The starting design was a 122-residue nanobody directed against a DUF2442 domain-containing protein from Methylomarinovum sp. IN45.

Target sequence: MNRIPRITAVEPCEDFRLKVIFTDGSVRLYDVRPLLELPAFRRLQDPDFFRQVRIEPGGYAVSWNDEADISEYELWRHGVPLSSREHAA

Starting nanobody: QVQLQESGGGLVQAGGSLRLSCAASGTISSVQSMGWYRQAPGKEREFVATIRGRRSTEYADSVKGRFTISRDNAKNTVYLQMNSLKPEDTAVYYCAVLGSILGRGVDDVDYWGQGTQVTVSS

This is the structural model for those sequences.
């Protein structure tokens, strides 16, 4: 039984995906496209703005502005694992 | 284990106001979506309001314009300000943590609170 790990790195990728690295070393790919029609996330359709994603202090979320943020809970629960490193421990 | 602790319920006359609070604690560090649901006697539990992220809100049509959901970003705490209360608002109000940005149905709830009774007299 493990807590959801915190975010240590985020990389904006092609097709509005985020590669997210967590404190336990696991890597997940999160698809932002389903969110782009929501008012809070609409600006992310601009690729230059999408790439400005940042990790919030403490690693509990990523964000682009005051309106668009995604918590570590969402990124973990709905991200697709990319590597086998998360099976350690 | 996640615990949700509601407060602020009670008895109020029609036209009055109440403010509900709910704090989430336990194994969750941060959640994207929290919300309020309610269940009147003899009825199914129904959606009232959600807040996603910092301030993206949705409301059931029956409460729109009268109820406001908000949250404290420093804590996993949400509030429901209920104004212009009507007898039909009488219900047990449940705090909820939702598992996804995109859903608001009862089946989308990961964790429920114990509920707090709101009674609106005519």
């Amino acid at each position: 039984m493990n807590r959801i790990p915190r975010i240590t790195a985020v990389e904006p990728c092609e097709d509005f995906r985020l590669k997210v690295i967590f404190t336990d070393g696991s890597v997940r790919l999160y698809d932002v496209r389903p969110l782009l029609e929501l008012p809070a996330f609409r600006r992310l359709q601009d690729p230059d703005f999408f790439r400005q994603v940042r990790i919030e202090p403490g690693g509990y979320a990523v964000s682009w502005n005051d309106e668009a943020d995604i918590s570590e809970y969402e990124l973990w629960r709905h991200g697709v694992p990319l590597s086998s490193r998360e099976h350690a421990a | 284990q996640v615990q949700l602790q509601e407060s602020g319920g009670g008895l109020v006359q029609a036209g009055g106001s109440l403010r509900l609070s709910c704090a989430a604690s336990g194994t969750i560090s941060s959640v994207q979506s929290m919300g309020w649901y309610r269940q009147a006697p003899g009825k199914e539990r129904e959606f009232v309001a959600t807040i996603r992220g910092r301030r993206s809100t949705e409301y059931a049509d029956s409460v729109k314009g009268r109820f406001t959901i908000s949250r404290d970003n420093a804590k996993n705490t949400v509030y429901l300000q209920m104004n212009s209360l009507k007898p039909e608002d009488t219900a047990v109000y449940y705090c909820a943590v939702l598992g996804s940005i995109l859903g608001r149905g009862v089946d989308d709830v990961d964790y429920w609170g114990q509920g707090t009774q709101v009674t609106v007299s005519s």

Residues are numbered sequentially along each chain, without an antibody scheme. All structures and effects described here were computed, and none was tested experimentally.

All three binding loops met the target. In CDR1, S29 and S30 rested against target Y60, while Q32 hydrogen-bonded to target D69 and S71. In CDR2, R54 formed a salt bridge with target E56. In CDR3, I101 and L102 lay against the target helix bearing L35, and D110 paired with target R77.

## Step 1: L98D and G99N

Binder L98 grazed target Y73, and the backbone of G99 hydrogen-bonded to target H78. The model suggested that L98D with G99N left affinity lower than before. No reliable pose emerged. Asparagine may have crowded a site suited to glycine, but the two effects could not be separated.

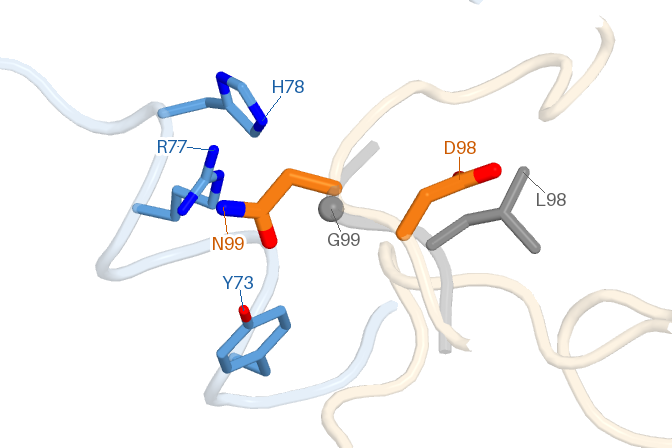
G99N and L98D on the earlier pose near target Y73, R77 and H78, with old side chains gray, new ones orange and target residues blue. Here and below, any dashes link polar atoms that lie close in one sampled model; the text follows the consensus of the predictions, so the two can differ.

## Step 2: R54K and L102F

Binder R54 paired with target E56, while L102 touched target P34 and L35. Together, R54K and L102F were a predicted setback for binding, and the variant could not be placed confidently. Charge and hydrophobicity were preserved, so side-chain shape may have mattered at either site.

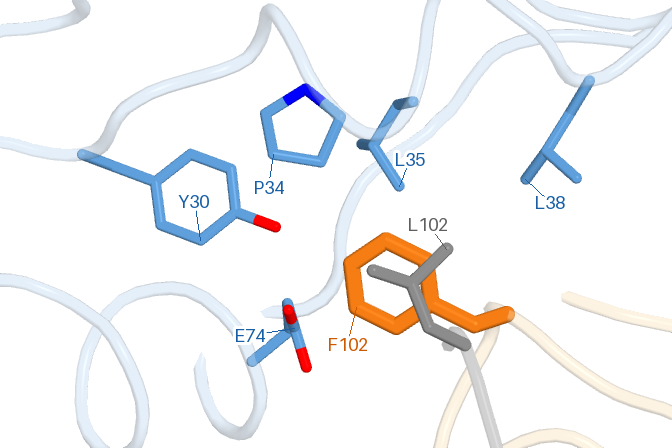
L102F beside target P34, L35 and L38.

## Step 3: S30T, D110G and Y111L

Binder S30 touched target Y60 and E72, D110 bonded to target Y73 and R77, and Y111 brushed that same tyrosine. Upon these three mutations, the complex was predicted to form less readily. Its geometry was uncertain, though glycine's inability to keep the salt bridge was one possible cause.

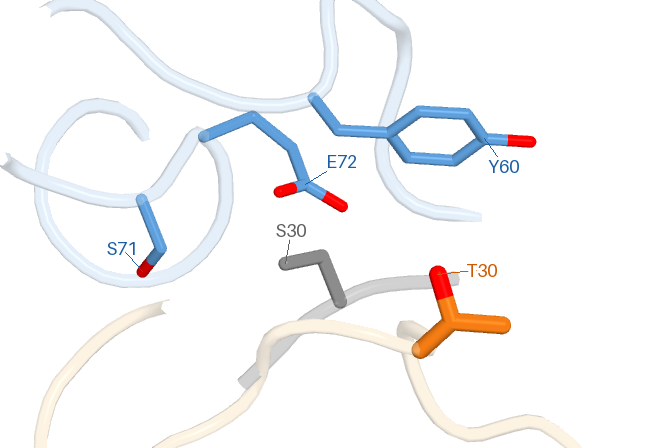
S30T beside target Y60, S71 and E72.

## Step 4: S30P and S100R

Binder S30 made a backbone hydrogen bond to target E72, and S100 lay against target H78. The double mutant was predicted to bind about as strongly as the current lead, still the starting design, and was not kept. Proline lost the backbone bond, but R100 hydrogen-bonded to target H78 and S29 to the backbone of target Y60, perhaps compensating.

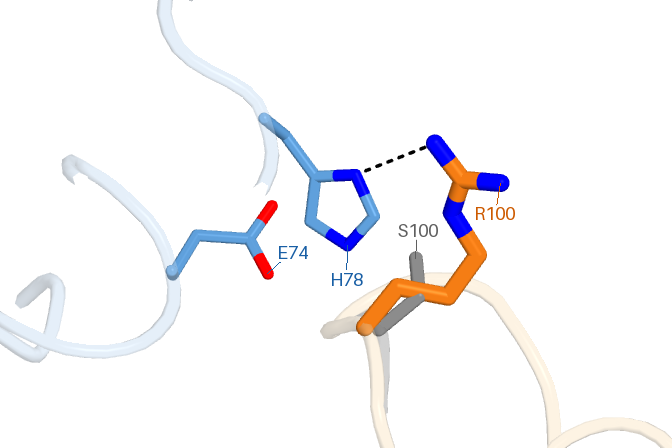
S100R beside target E74 and H78.

## Step 5: S30V, S100L and Y111R

Binder S30, S100 and Y111 sat by target Y60, H78 and Y73, respectively. The model suggested that these mutations lowered affinity. With no dependable pose, the contacts offered no explanation.

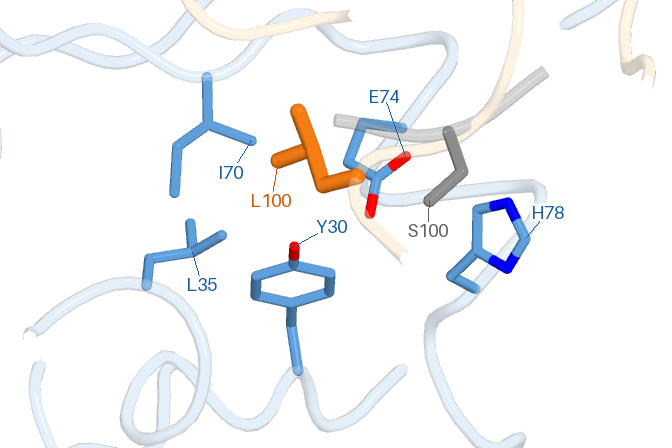
S100L near target L35, I70, E74 and H78.

## Step 6: T27K

Binder T27 only skimmed target R3. Introducing T27K was computed to be roughly neutral for binding, and it was not retained. The lysine reached target M1 and N2, where a probably flexible chain end offered little grip.

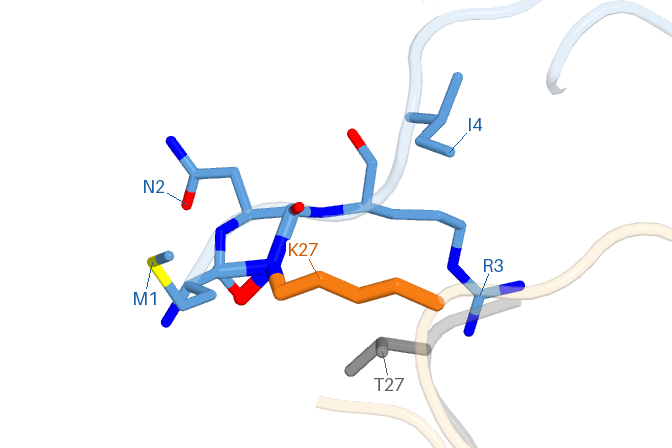
T27K beside target M1, N2, R3 and I4.

## Step 7: S30P and S100I

These mutations again replaced the binder serines facing target Y60 and H78. The complex was predicted to form far less readily and had no convincing pose. Only position 100 differed from step 4, suggesting that, alongside P30, a branched hydrophobic residue suited this site much less than flexible, polar arginine.

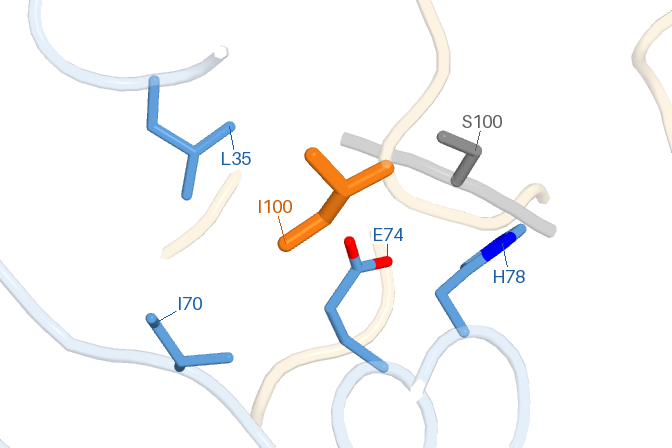
S100I on the earlier pose near target L35, I70, E74 and H78.

## Step 8: V31Y and D110N

Binder V31 scarcely reached target S71 and Y73, while D110 bonded to target Y73 and R77. The variant was predicted to bind far more strongly than the current lead and replaced it.

Y31 hydrogen-bonded to target E56 and nestled against target Y60, A61, D69 and S71. N110 kept the hydrogen bond but gave up the salt bridge, and binder R52 gained contact with target L38. The large aromatic ring plausibly filled space that valine had left empty, although neither mutation was tried alone.

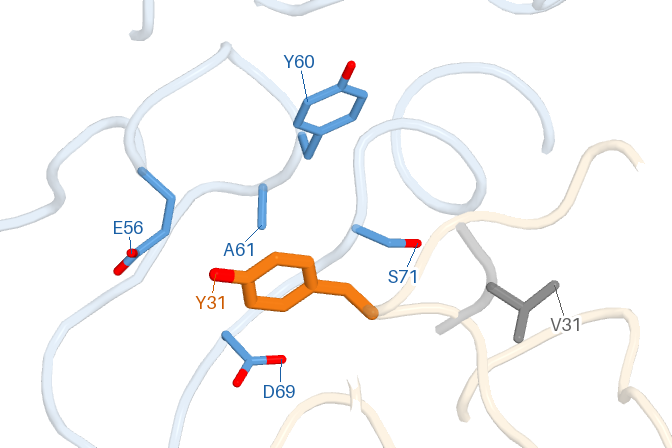
V31Y, with the old binder laid onto the new pose, among target E56, Y60, A61, D69 and S71.

## Step 9: S29D, Y31F and S100R

Binder S29 now hydrogen-bonded to target E72 and Y31 to target E56, while S100 adjoined target H78. The model suggested that the three mutations left affinity far lower, with no trustworthy pose. Losing the tyrosine hydroxyl or placing an acid near target E72 could have contributed.

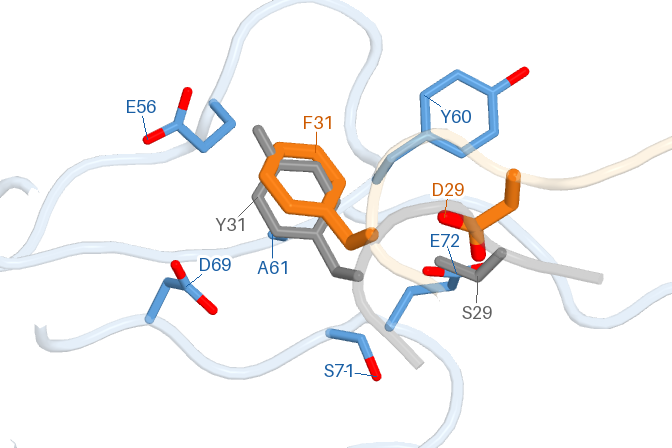
Y31F and S29D near target E56, Y60, S71 and E72.

## Step 10: S29T, R55H and L102F

Binder S29 bonded to target E72, R55 leaned on target D66, and L102 covered target P34 and L35. The combination was a large predicted setback and gave no clear pose. L102F had also appeared in step 2, casting suspicion on its bulk without isolating it.

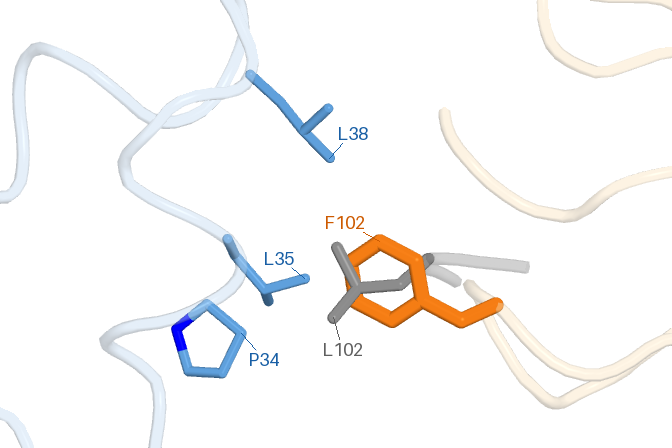
L102F beside target P34, L35 and L38.

## Step 11: G105S

Binder G105, in CDR3, had no persistent contact with the target. Upon G105S, the complex was predicted to form more readily, and this variant became the current lead. Serine made no lasting contact either, so the interface did not explain the gain. Replacing glycine may have restrained the loop.

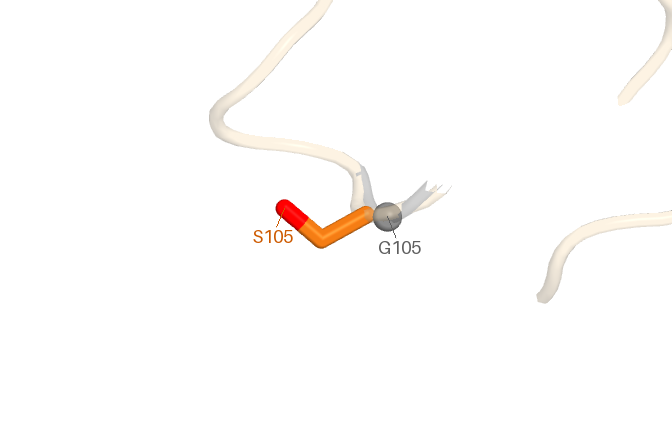
G105S, with no target residue close enough to be drawn.

## Step 12: S56T

Binder S56 lightly touched target A40, F41 and E67. With S56T, the nanobody was predicted to bind more weakly than the current lead. Threonine hydrogen-bonded to the backbone of target E67, but binder R52 moved from target L38 to F41 and D69, and binder R54 lost its backbone bond to target D69. The rearrangement apparently cost more than it gained.

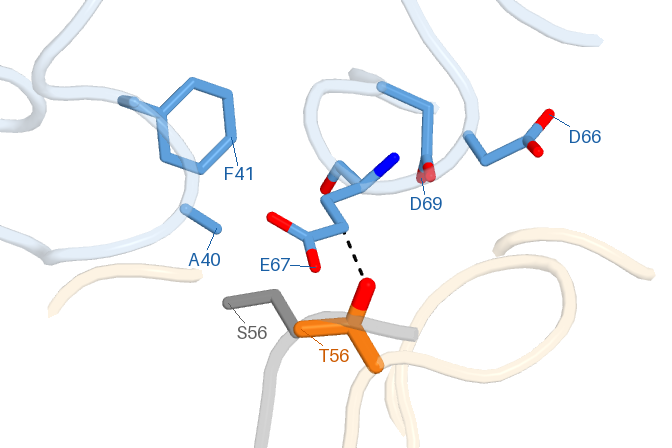
S56T beside target A40, F41, E67 and D69.

## Step 13: S29D and N110D

Binder S29 and N110 hydrogen-bonded to target E72 and Y73, respectively. The model suggested that changing both to aspartate lowered affinity. The pose shifted, both bonds disappeared, and D29 merely grazed target R3. Binder Y31 also lost packing against target A61, D69 and S71, which new CDR1 contacts seemingly failed to offset.

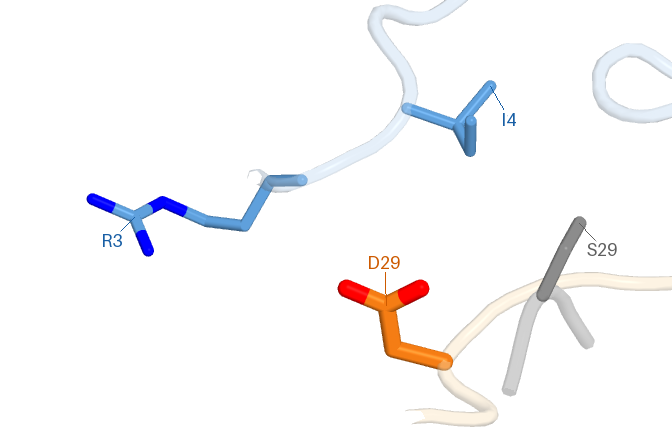
S29D, with the old binder laid onto the new pose, near target R3 and I4.

## Step 14: R52K

Binder R52 rested on target L38. By itself, R52K was a large setback for predicted binding. Lysine made no stable target contact, and binder L102 also lost touch with target L38. Since the charge was unchanged, arginine's reach or flat guanidinium group probably mattered.

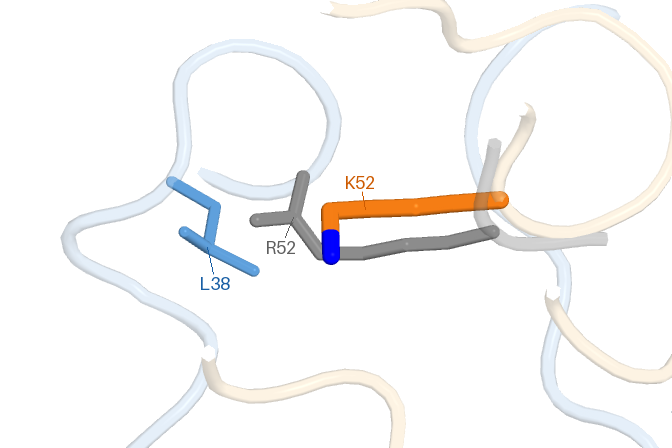
R52K beside target L38.

## Step 15: S29Y and I101H

Binder S29 bonded to target E72, while I101 pressed against target L35 and E74. Upon these mutations, the complex was expected to form far less readily, and its pose was unresolved. Polar histidine may have suited the leucine surface poorly, or tyrosine may have crowded CDR1.

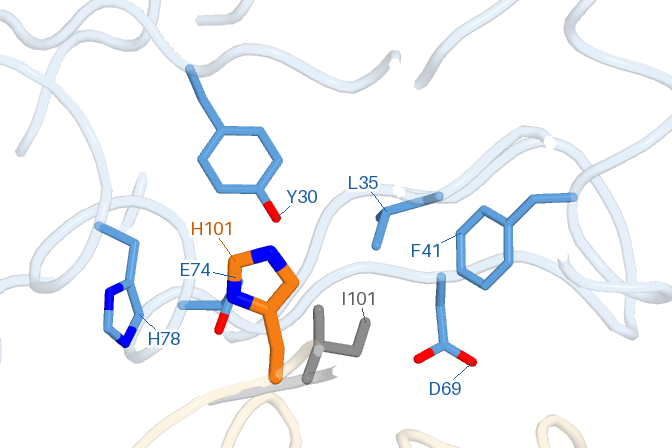
I101H on the earlier pose near target L35, F41, E74 and H78.

## Step 16: S29N, R52A and R54H

Binder S29, R52 and R54 engaged target E72, L38 and E56, respectively. The triple mutant was predicted to bind far more weakly than the current lead and could not be positioned reliably. Removing both arginines was a likely cause, consistent with step 14.

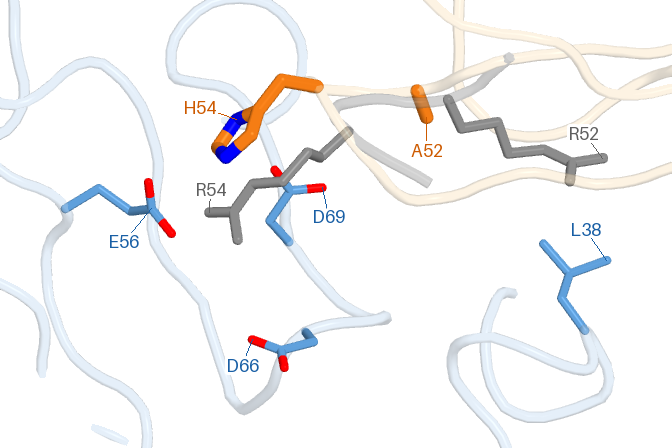
R54H and R52A near target L38, E56, D66 and D69.

## Step 17: S29D, S33P and S56T

Binder S29 bonded to target E72, S33 had no consistent target contact, and S56 brushed target A40, F41 and E67. The model suggested that the three mutations left affinity higher than before, and all were carried into the current lead.

The pose shifted. D29 formed a salt bridge with target R77 and touched target I4 and Y73, while P33 also settled against that tyrosine. T56 met target F41 and hydrogen-bonded to target E67 and D69. In exchange, binder Y31 lost some packing and N110 lost its hydrogen bond.

S56T had lowered predicted affinity alone, as had S29D paired with N110D. Proline may therefore have favored a pose in which both became useful, although S33P was never tried separately.

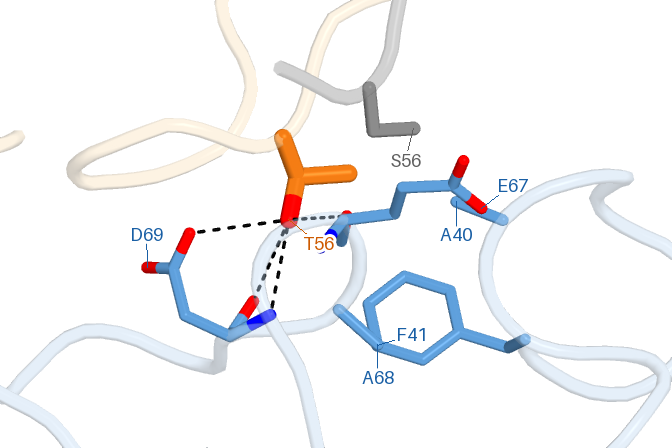
S56T beside target A40, F41, E67, A68 and D69.

## Step 18: S30P and L102H

Binder S30 hydrogen-bonded to target E72, and L102 lay on target P34 and L35. The pair of mutations was a large predicted setback. Proline lost steady contact, while histidine kept leucine's partners. Because S30P had been tolerated in step 4, either the bond mattered more in this setting or histidine was too polar for the hydrophobic patch.

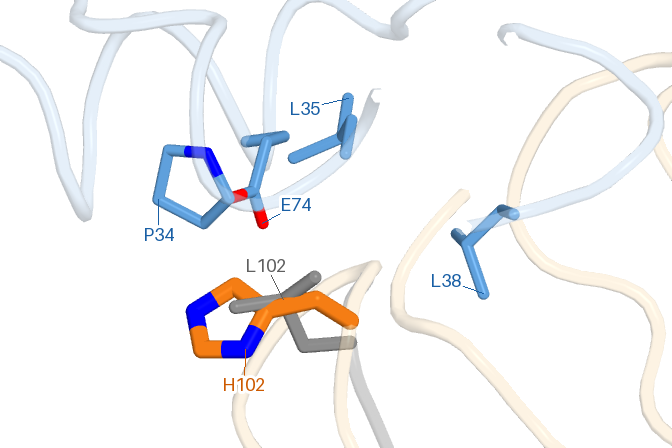
L102H beside target P34, L35, L38 and E74.

## Step 19: S30N and S100H

Binder S30 bonded to target E72, and S100 touched target H78. Upon S30N and S100H, the complex was predicted to form about as readily, and the current lead stayed. Both replacements preserved those interactions, which probably explained the tolerance, although binder R54 lost contact with target Y60.

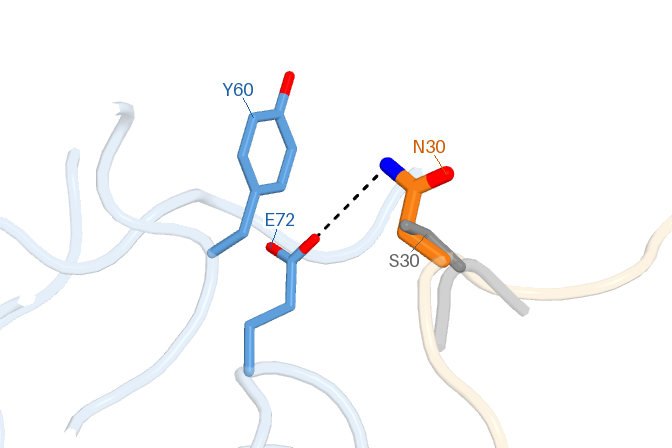
S30N beside target Y60 and E72.

## The resulting design and the target's preferences

The best design came from step 17. It carried S29D, V31Y, S33P, S56T, G105S and D110N, and was predicted to bind far better than the starting nanobody.

Final sequence: QVQLQESGGGLVQAGGSLRLSCAASGTIDSYQPMGWYRQAPGKEREFVATIRGRRTTEYADSVKGRFTISRDNAKNTVYLQMNSLKPEDTAVYYCAVLGSILGRSVDDVNYWGQGTQVTVSS

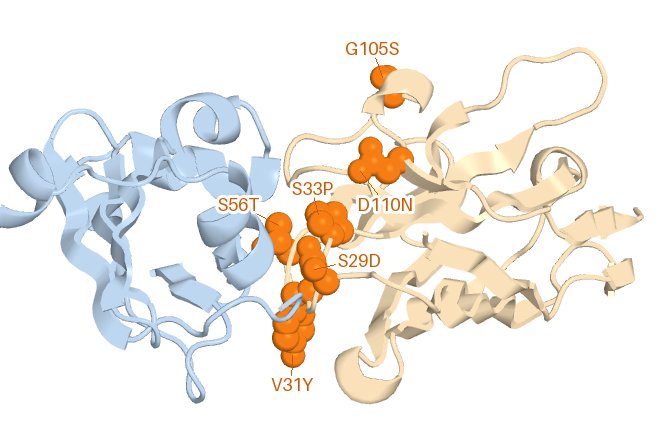
The final complex, with the target pale blue, the binder pale orange and side chains that differ from the start as orange spheres.

In CDR1, the predictions favored tyrosine at 31 against target Y60 and S71, a mutation that arrived together with asparagine at 110. A small hydrogen-bonding residue at binder position 30 suited target E72. Aspartate at 29, facing target R77, and proline at 33, against target Y73, were favored as a set with CDR2 threonine 56, which met target F41, E67 and D69.

Elsewhere in CDR2, the predictions favored keeping arginine at 52 against target L38 and, on less direct evidence, at 54 and 55 beside the target's acidic E56 and D66. In CDR3, they favored aliphatic residues at 101 and 102 over the target's P34, L35 and F41 surface, a polar residue at 100 beside target H78, and serine at 105 away from the interface.

The clearest changes to avoid were R52K and S56T on its own. Combinations that placed branched hydrophobic residues at binder position 100, or rings at 101 or 102, also lowered predicted affinity, though the blame there could not be assigned as cleanly.